A histidine stands out among the mostly nonpolar side chains at this site on the PRC barrel domain of ribosome maturation factor RimM from Chlorobium phaeobacteroides. The starting nanobody both packs against it and hydrogen-bonds to it.

Target: TGRAYLHELIGMKVLDGNRYEAGVISDILKMPAHEVYEVQANGRKILIPAVEEFVEEIDMAGRYMVVPRFDEF

Starting nanobody: EVKLVESGGGLVQPGGSLRLSCAASGFTDDYIMMGWYRQTPGKQRDLVADIFGGGGAVYGDSVKGRFTISRDNTKNTVYLQMNSLKPEDTAVYYCARLDEHGGYYYLYWGQGTQVTVSS

Computed backbone of the complex, before any changes:
């Protein structure tokens, strides 16, 4: 369940609003009200809230997610 | 020795406004995330607003358009401007800060400040 889902998200590409690769999921953090994705981007760690407002699309088969406002994090 | 101190809570009438402050002390690095969560008895803490190091902000659905998170120039103090308050906003409001040390993430909490919206 949660561990299987978590394992499948690690390594997933994170795309910006133009669908260019912005980074790769490296960890998932549990917060009291939501999860947060850790993204490795250009040698930095960027944290993105795992909420519908920011994570527009997750394609498990394609191994990517779309975060149009990635540059705000 | 790190500390988060909330202030600005109180009793206010419906339709009113309050401004909460959270002062962080003892931290030497920039935060990954700071924000506000609220809790009523018997329920889990709900997201009110987070502000991330890059300036992006996330709001809970029930407060969008009414609450605004901001920070001072030092990024050591974050604010929550609460407008158009409703009885449903009554809760203990907690400041939260997420940091990273040695490959581990640490979530720090303040002691909370009570907000009561009642006639």
């Amino acid at each position: 369940t949660g561990r299987a889902y978590l394992h499948e998200l690690i390594g997933m590409k994170v795309l910006d609003g133009n669908r260019y690769e912005a980074g790769v999921i490296s960890d998932i953090l549990k917060m009291p009200a939501h999860e947060v994705y850790e993204v490795q981007a250009n040698g930095r760690k960027i944290l993105i809230p795992a909420v519908e407002e920011f994570v527009e699309e997750i394609d498990m088969a394609g191994r990517y997610m779309v975060v149009p406002r990635f540059d705000e994090f | 020795e790190v500390k988060l101190v909330e202030s600005g809570g109180g009793l206010v009438q419906p339709g009113g406004s309050l401004r909460l402050s959270c002062a962080a002390s003892g931290f030497t690095d920039d935060y990954i995330m700071m924000g506000w969560y609220r809790q009523t008895p018997g329920k889990q803490r709900d997201l009110v607003a987070d502000i991330f190091g890059g300036g992006g902000a996330v709001y809970g659905d029930s407060v969008k358009g009414r609450f605004t998170i901001s920070r001072d120039n030092t990024k050591n103090t974050v604010y929550l401007q609460m407008n158009s308050l409703k009885p449903e906003d009554t809760a203990v409001y907690y400041c939260a800060r997420l940091d990273e040390h040695g490959g581990y993430y640490y979530l720090y909490w303040g002691q909370g400040t009570q907000v009561t919206v009642s006639s």

All structures and effects on binding described here are computed predictions, not laboratory measurements. Residues are numbered sequentially along each chain, not by an antibody scheme. Each round makes substitutions in the running best nanobody, initially the starting design, and they carry forward only if the prediction improves.

## Round 1

Ala57 in CDR2 grazes target Phe54, and Glu100 in CDR3 forms a salt bridge with target Lys45. What does Ala57Met + Glu100Val do?

Prediction: The design is less likely to bind, by the model. It cannot be placed reliably on the target, so blaming the missing charge is only a guess.

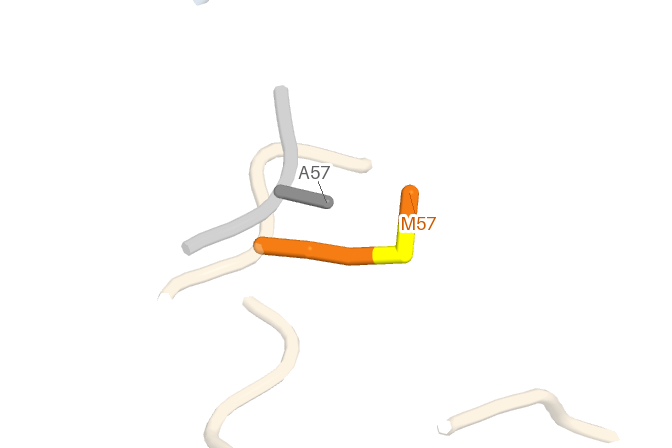
Ala57Met is shown with the old side chain gray and the new one orange; target residues, blue in close-ups, are too distant to appear here. Each close-up shows one of several predicted models, with close polar atoms joined by dashes; the discussion ignores those that don't recur across predictions.

## Round 2

In CDR2, Gly53 has no lasting contact, while Gly56 shares a backbone hydrogen bond with target Glu72. How does Gly53Ser + Gly56Pro fare?

Prediction: By the model, binding is more likely, and this becomes the running best. Pro56 trades the hydrogen bond for packing against target Phe54, Glu72 and Phe73, while Ser53 stays unengaged. Proline's rigid ring plausibly suits the aromatic patch, though neither substitution is tested alone.

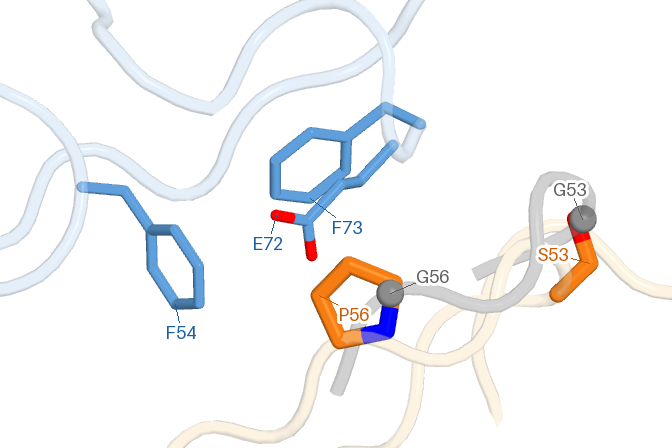
Gly53Ser + Gly56Pro is shown with target Phe54, Glu72 and Phe73.

## Round 3

Pro56 rests on that patch; Tyr105 in CDR3 lies against target Leu29, Glu38 and Leu47, hydrogen-bonding to Glu38. What follows from Pro56Met + Tyr105Val?

Prediction: The model finds binding far less likely. Met56 adds target Arg69, but Val105 reaches only target Leu29. New framework contacts apparently cannot offset losing the tyrosine's reach, the proline's rigidity, or both.

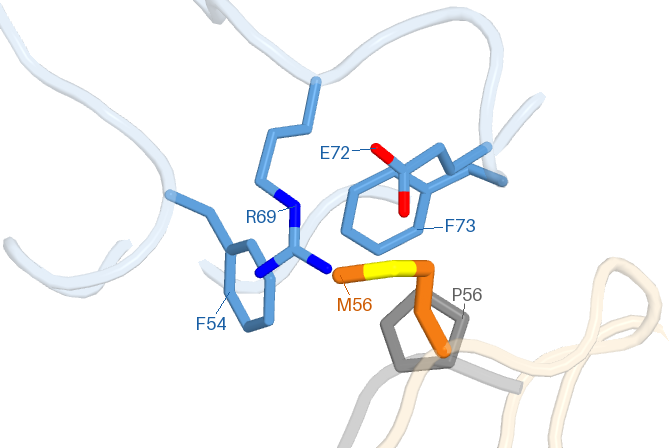
Pro56Met is shown with target Phe54, Arg69, Glu72 and Phe73.

## Round 4

Leu98 in CDR3 only brushes target Leu29 and Leu47. What does Leu98Tyr do alone?

Prediction: This variant is less likely to bind, by the model. Tyr98 settles against target Leu29 and Met31, so the contacts do not explain the decline.

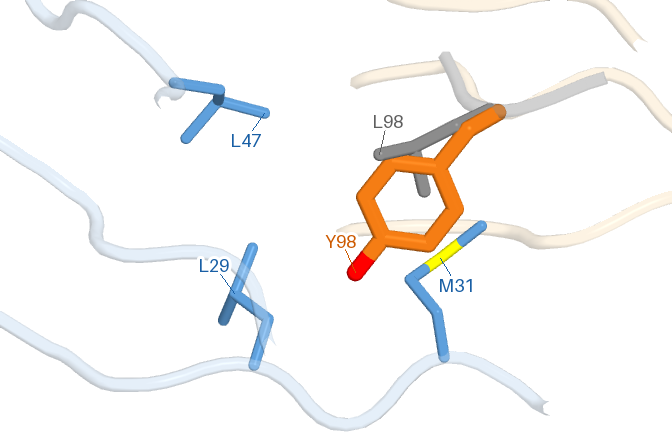
Leu98Tyr is shown with target Leu29, Met31 and Leu47.

## Round 5

Leu98 has those same light contacts, and Leu107 in CDR3 leans on target Met31. What about Leu98Met + Leu107Val?

Prediction: Modelled binding becomes less likely. Met98 meets target Leu29 and Met31, Val107 retains Met31, and the framework gains contacts, leaving no evident cause.

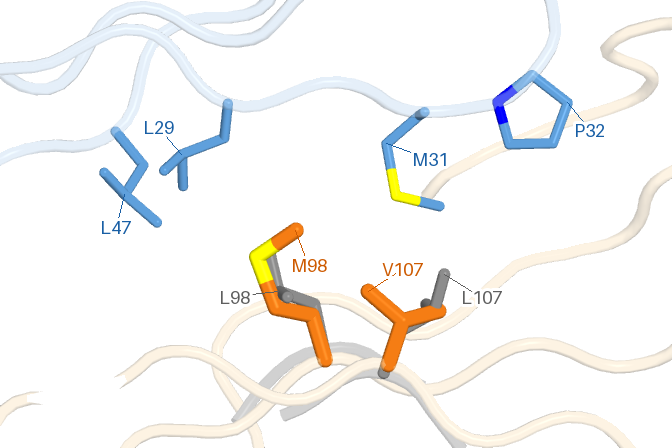
Leu98Met + Leu107Val is shown with target Leu29, Met31, Pro32 and Leu47.

## Round 6

Pro56 sits on the aromatic patch, Ala57 skims target Glu53 and Phe54, and CDR3's Glu100 and Gly103 now just graze target Lys45. How does Pro56Ala + Ala57Thr + Glu100Leu + Gly103Asp compare?

Prediction: It is less likely to bind than the running best, by the model. Ala56 keeps the patch and restores the backbone bond to target Glu72, and Leu100 packs against Lys45. Binder Leu107 leaves target Met31, which may contribute, but no single substitution can be blamed.

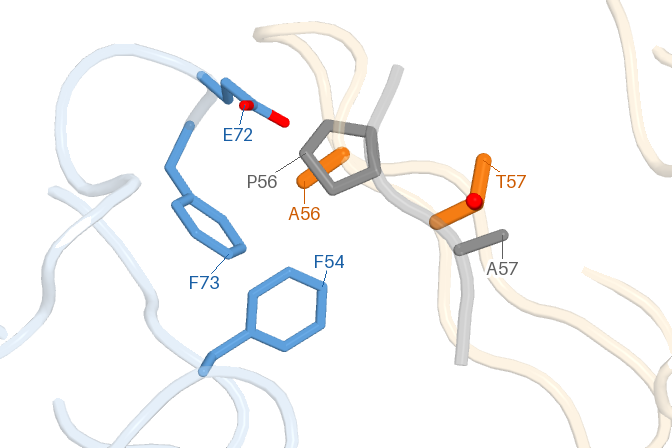
Pro56Ala + Ala57Thr is shown with target Phe54, Glu72 and Phe73.

## Round 7

Pro56 covers target Phe54, Glu72 and Phe73, and Tyr105 spans target Leu29, Glu38 and Leu47. What comes of Pro56Tyr + Tyr105Asn?

Prediction: Binding is far less likely, according to the model, which finds no dependable arrangement. Tyrosine may fit poorly at 56, and asparagine probably cannot replace an aromatic surface at 105.

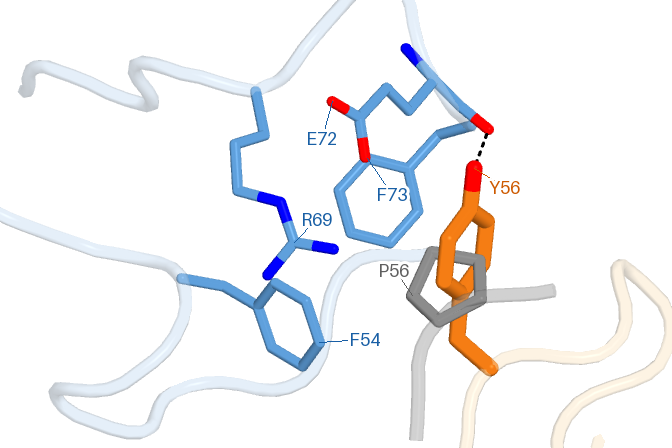
Pro56Tyr is shown with target Phe54, Arg69, Glu72 and Phe73.

## Round 8

Pro56 touches target Glu72 as well as the two phenylalanines. What does Pro56Glu do by itself?

Prediction: The nanobody is far less likely to bind, by the model, and its placement is uncertain. Glutamate probably sacrifices loop rigidity while bringing negative charge to an aromatic and acidic surface.

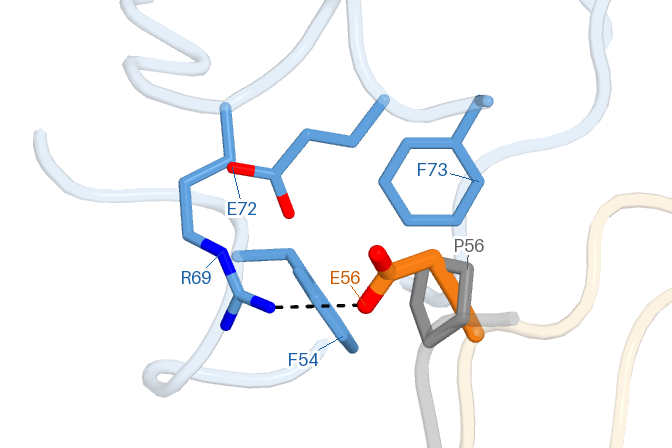
Pro56Glu is shown with target Phe54, Arg69, Glu72 and Phe73.

## Round 9

Val58 in CDR2 nestles against target Pro49, Val51 and Phe54. What is the effect of Val58Leu?

Prediction: The model rates this more likely to bind, making it the running best. Leu58 keeps those partners and reaches target His34, while binder Lys64 gains a salt bridge to target Glu53. One extra carbon seems to fill this nonpolar hollow better.

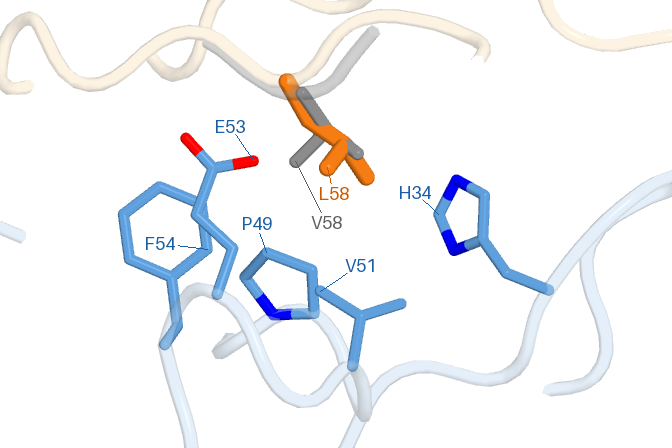
Val58Leu is shown with target His34, Pro49, Val51, Glu53 and Phe54.

## Round 10

Ile32 in CDR1 contacts target Leu47, and Leu107 contacts target Met31 and Pro32. How does Ile32Tyr + Leu107Ile fare?

Prediction: The pair makes binding more likely, by the model, and joins the running best. Tyr32 only brushes target Leu47 and Ile107 keeps just Met31. However, binder Met33 and Tyr37 now meet target Met31, and Tyr37 hydrogen-bonds to target His34, suggesting an indirect benefit from altered seating.

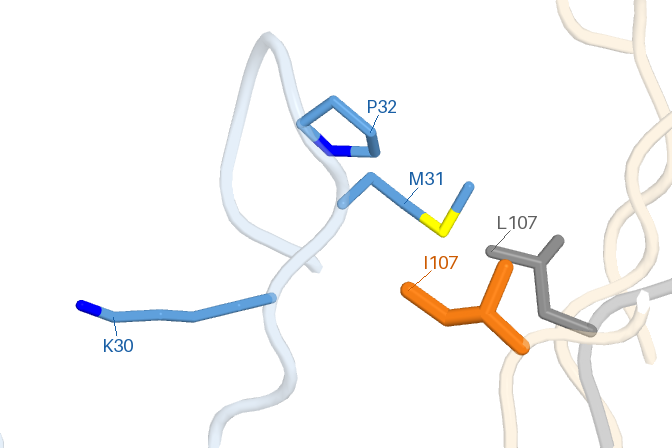
Leu107Ile is shown with target Lys30, Met31 and Pro32.

## Round 11

Gly55 in CDR2 skims target Glu72, and Leu98 now packs among target Leu29, Met31, Val36 and Leu47. What follows from Gly55Tyr + Leu98Tyr?

Prediction: By the model, the result is far less likely to bind. Tyr55 makes a backbone hydrogen bond with target Phe73, but Tyr98 retains only Met31, and binder Tyr37, Tyr105 and Ile107 each lose an interaction. The combined bulk may shift the interface.

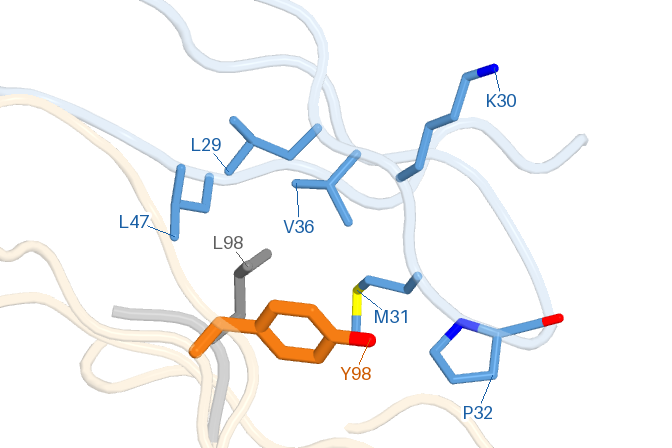
Leu98Tyr is shown with target Leu29, Met31, Val36 and Leu47.

## Round 12

Asp50 in CDR2 hydrogen-bonds to target His34, and Glu100 pairs with target Lys45 near the like-charged Glu38. Leu98 and Tyr105 both cover target Leu29 and Leu47. What does Asp50Thr + Leu98Tyr + Glu100Trp + Tyr105Asn do?

Prediction: Binding becomes far less likely in the model. Thr50 scarcely reaches His34, Tyr98 holds target Leu29 and Met31, and Asn105 keeps only Leu29. Trp100 takes over Tyr105's former contacts, apparently without making up for the other losses.

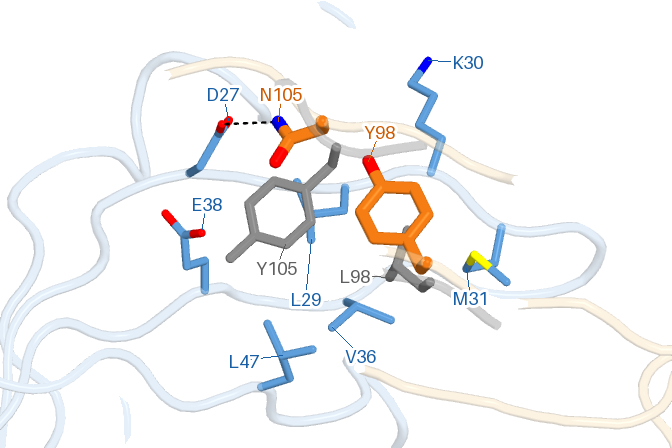
Leu98Tyr + Tyr105Asn is shown with target Leu29, Met31, Glu38 and Leu47.

## Round 13

Tyr32 grazes target Leu47, Leu58 meets target His34, Val51 and Phe54, and Leu98 and Ile107 share target Met31. What about Tyr32Asn + Leu58Gln + Leu98Phe + Ile107Val?

Prediction: The model judges this far less likely to bind. Gln58 hydrogen-bonds to His34 but abandons Val51 and Phe54, and binder Tyr37 loses its own His34 bond. Phe98 gives up target Val36 and Leu47, while Asn32 and Val107 lack stable partners. Reduced nonpolar packing is a plausible cause.

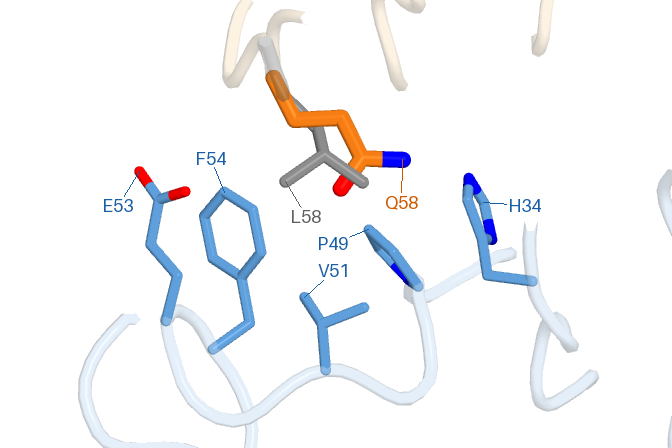
Leu58Gln is shown with target His34, Pro49, Val51 and Phe54.

## Round 14

Ala57 skims target Glu53 and Phe54, and Glu100 lies by target Lys45 and Glu38. Leu98 touches target Leu29, Val36, Leu47 and, like Ile107, Met31. What comes of Ala57Thr + Leu98Tyr + Glu100Leu + Ile107Leu?

Prediction: This design is more likely to bind, by the model, and becomes the running best. Tyr98 packs along target Leu29, Lys30 and Met31, hydrogen-bonding to the Lys30 backbone. Thr57 and Leu107 keep their predecessors' contacts, and Leu100 has no lasting partner. Binder Tyr31 gains target Ile46 and Leu47, bonding to the latter's backbone, while Tyr105 loses its Glu38 hydrogen bond.

The new bonds and relief of charge repulsion may help. Since Leu98Tyr alone was unfavorable, any benefit from it seems to depend on its neighbors.

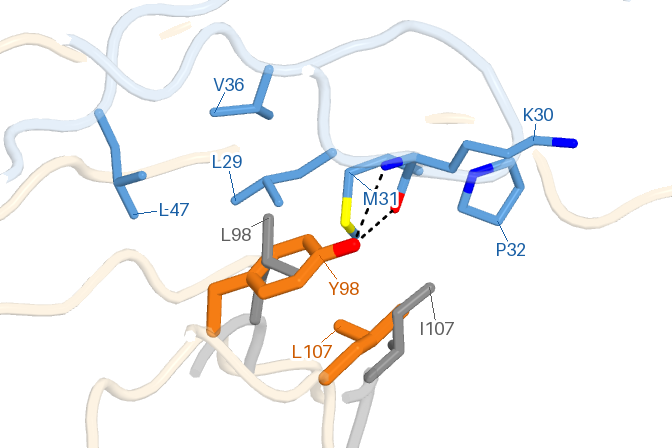
Leu98Tyr + Ile107Leu is shown with target Leu29, Lys30, Met31 and Pro32.

## Round 15

Met33 in CDR1 touches target Met31; Tyr105 spans target Leu29, Glu38, Lys45 and Leu47, hydrogen-bonding to the Lys45 backbone. How does Met33Trp + Tyr105Ile compare?

Prediction: It is far less likely to bind, the model indicates. Trp33 moves to target Val36, Leu47 and Pro49, and Ile105 meets target Leu29, Met31 and Leu47 without a hydrogen bond. Binder Tyr31, Tyr37 and Arg45 each lose a contact, so the new packing may disturb the overall fit.

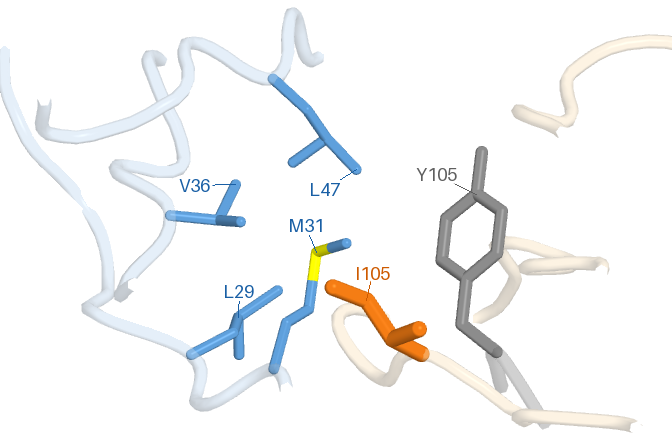
Tyr105Ile is shown with target Leu29, Met31, Val36 and Leu47, the old binder overlaid on the new pose.

## Round 16

CDR2's Gly54 and Gly55 brush target Glu72, Leu58 contacts target His34, Val51 and Phe54, and Tyr98 bonds to target Lys30. What does Gly54His + Gly55Tyr + Leu58Phe + Tyr98Phe do?

Prediction: Together they leave binding far less likely, by the model. His54 and Tyr55 make only glancing contact, Phe58 exchanges His34 for target Glu53, and Phe98 lacks the hydroxyl that reached Lys30. That lost bond and a bulkier CDR2 could both matter.

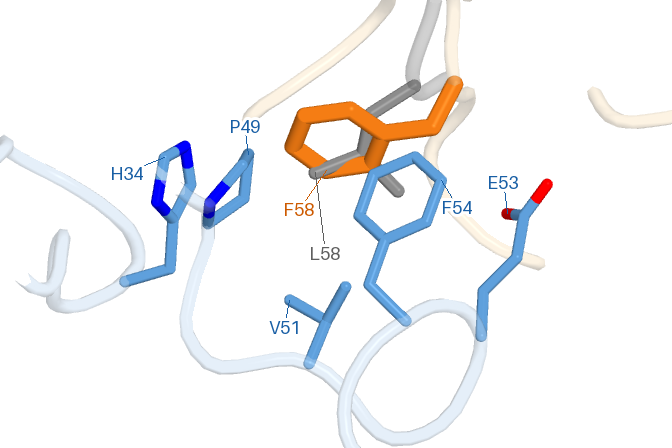
Leu58Phe is shown with target His34, Val51, Glu53 and Phe54.

## Round 17

Tyr31 in CDR1 lies on target Ile46 and Leu47, bonding to the latter's backbone, and Leu58 spans target His34, Val51 and Phe54. What follows from Tyr31Phe + Leu58Val?

Prediction: The model makes this variant far less likely to bind. Phe31 disengages, Val58 touches only target Pro49 and Phe54, and binder Gly103 and Tyr105 lose their hydrogen bonds to target Lys45. The missing hydroxyl may loosen this edge, and round 9 suggests that the shorter valine also costs something.

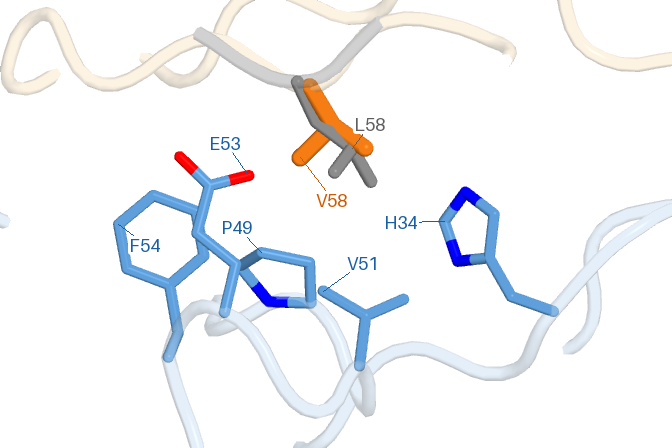
Leu58Val is shown with target His34, Pro49, Val51 and Phe54.

## The resulting design

The overall best comes from round 14 and is far more likely to bind than the start, by the model. It carries Ile32Tyr + Gly53Ser + Gly56Pro + Ala57Thr + Val58Leu + Leu98Tyr + Glu100Leu, with position 107 back to leucine, and its interface is confidently predicted.

Final nanobody: EVKLVESGGGLVQPGGSLRLSCAASGFTDDYYMMGWYRQTPGKQRDLVADIFSGGPTLYGDSVKGRFTISRDNTKNTVYLQMNSLKPEDTAVYYCARYDLHGGYYYLYWGQGTQVTVSS

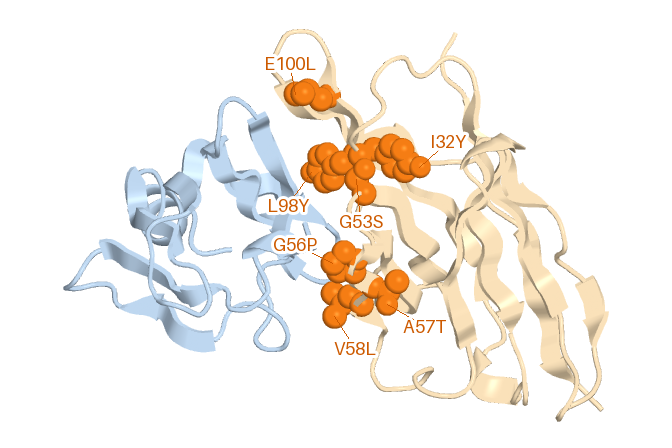
The whole final complex is shown with the target pale blue, the binder pale orange and side chains that differ from the start as orange spheres.

## What the target wants

The predictions favor modestly sized nonpolar side chains at two CDR2 positions: proline at 56 against target Phe54 and Phe73, and leucine at 58 reaching target His34, Val51 and Phe54. Nearby, binder Phe52 covers target Leu47, Pro49 and Phe73. Binder Asp50 and Tyr37 supply hydrogen bonds to target His34, while binder Met33, Tyr37, Leu107 and Trp109 surround target Met31.

Along the target's strands, the favored design uses tyrosines at 31, 98 and 105, each combining packing with a hydrogen bond to the target backbone. Tyr98 is favored only in the company it has in round 14.

The predictions argue against glutamate at 56 and against shortening Leu58 to valine. They also disfavor replacing Tyr105, putting tyrosine at 55, and making 58 polar or aromatic, although that evidence comes only from combined substitutions.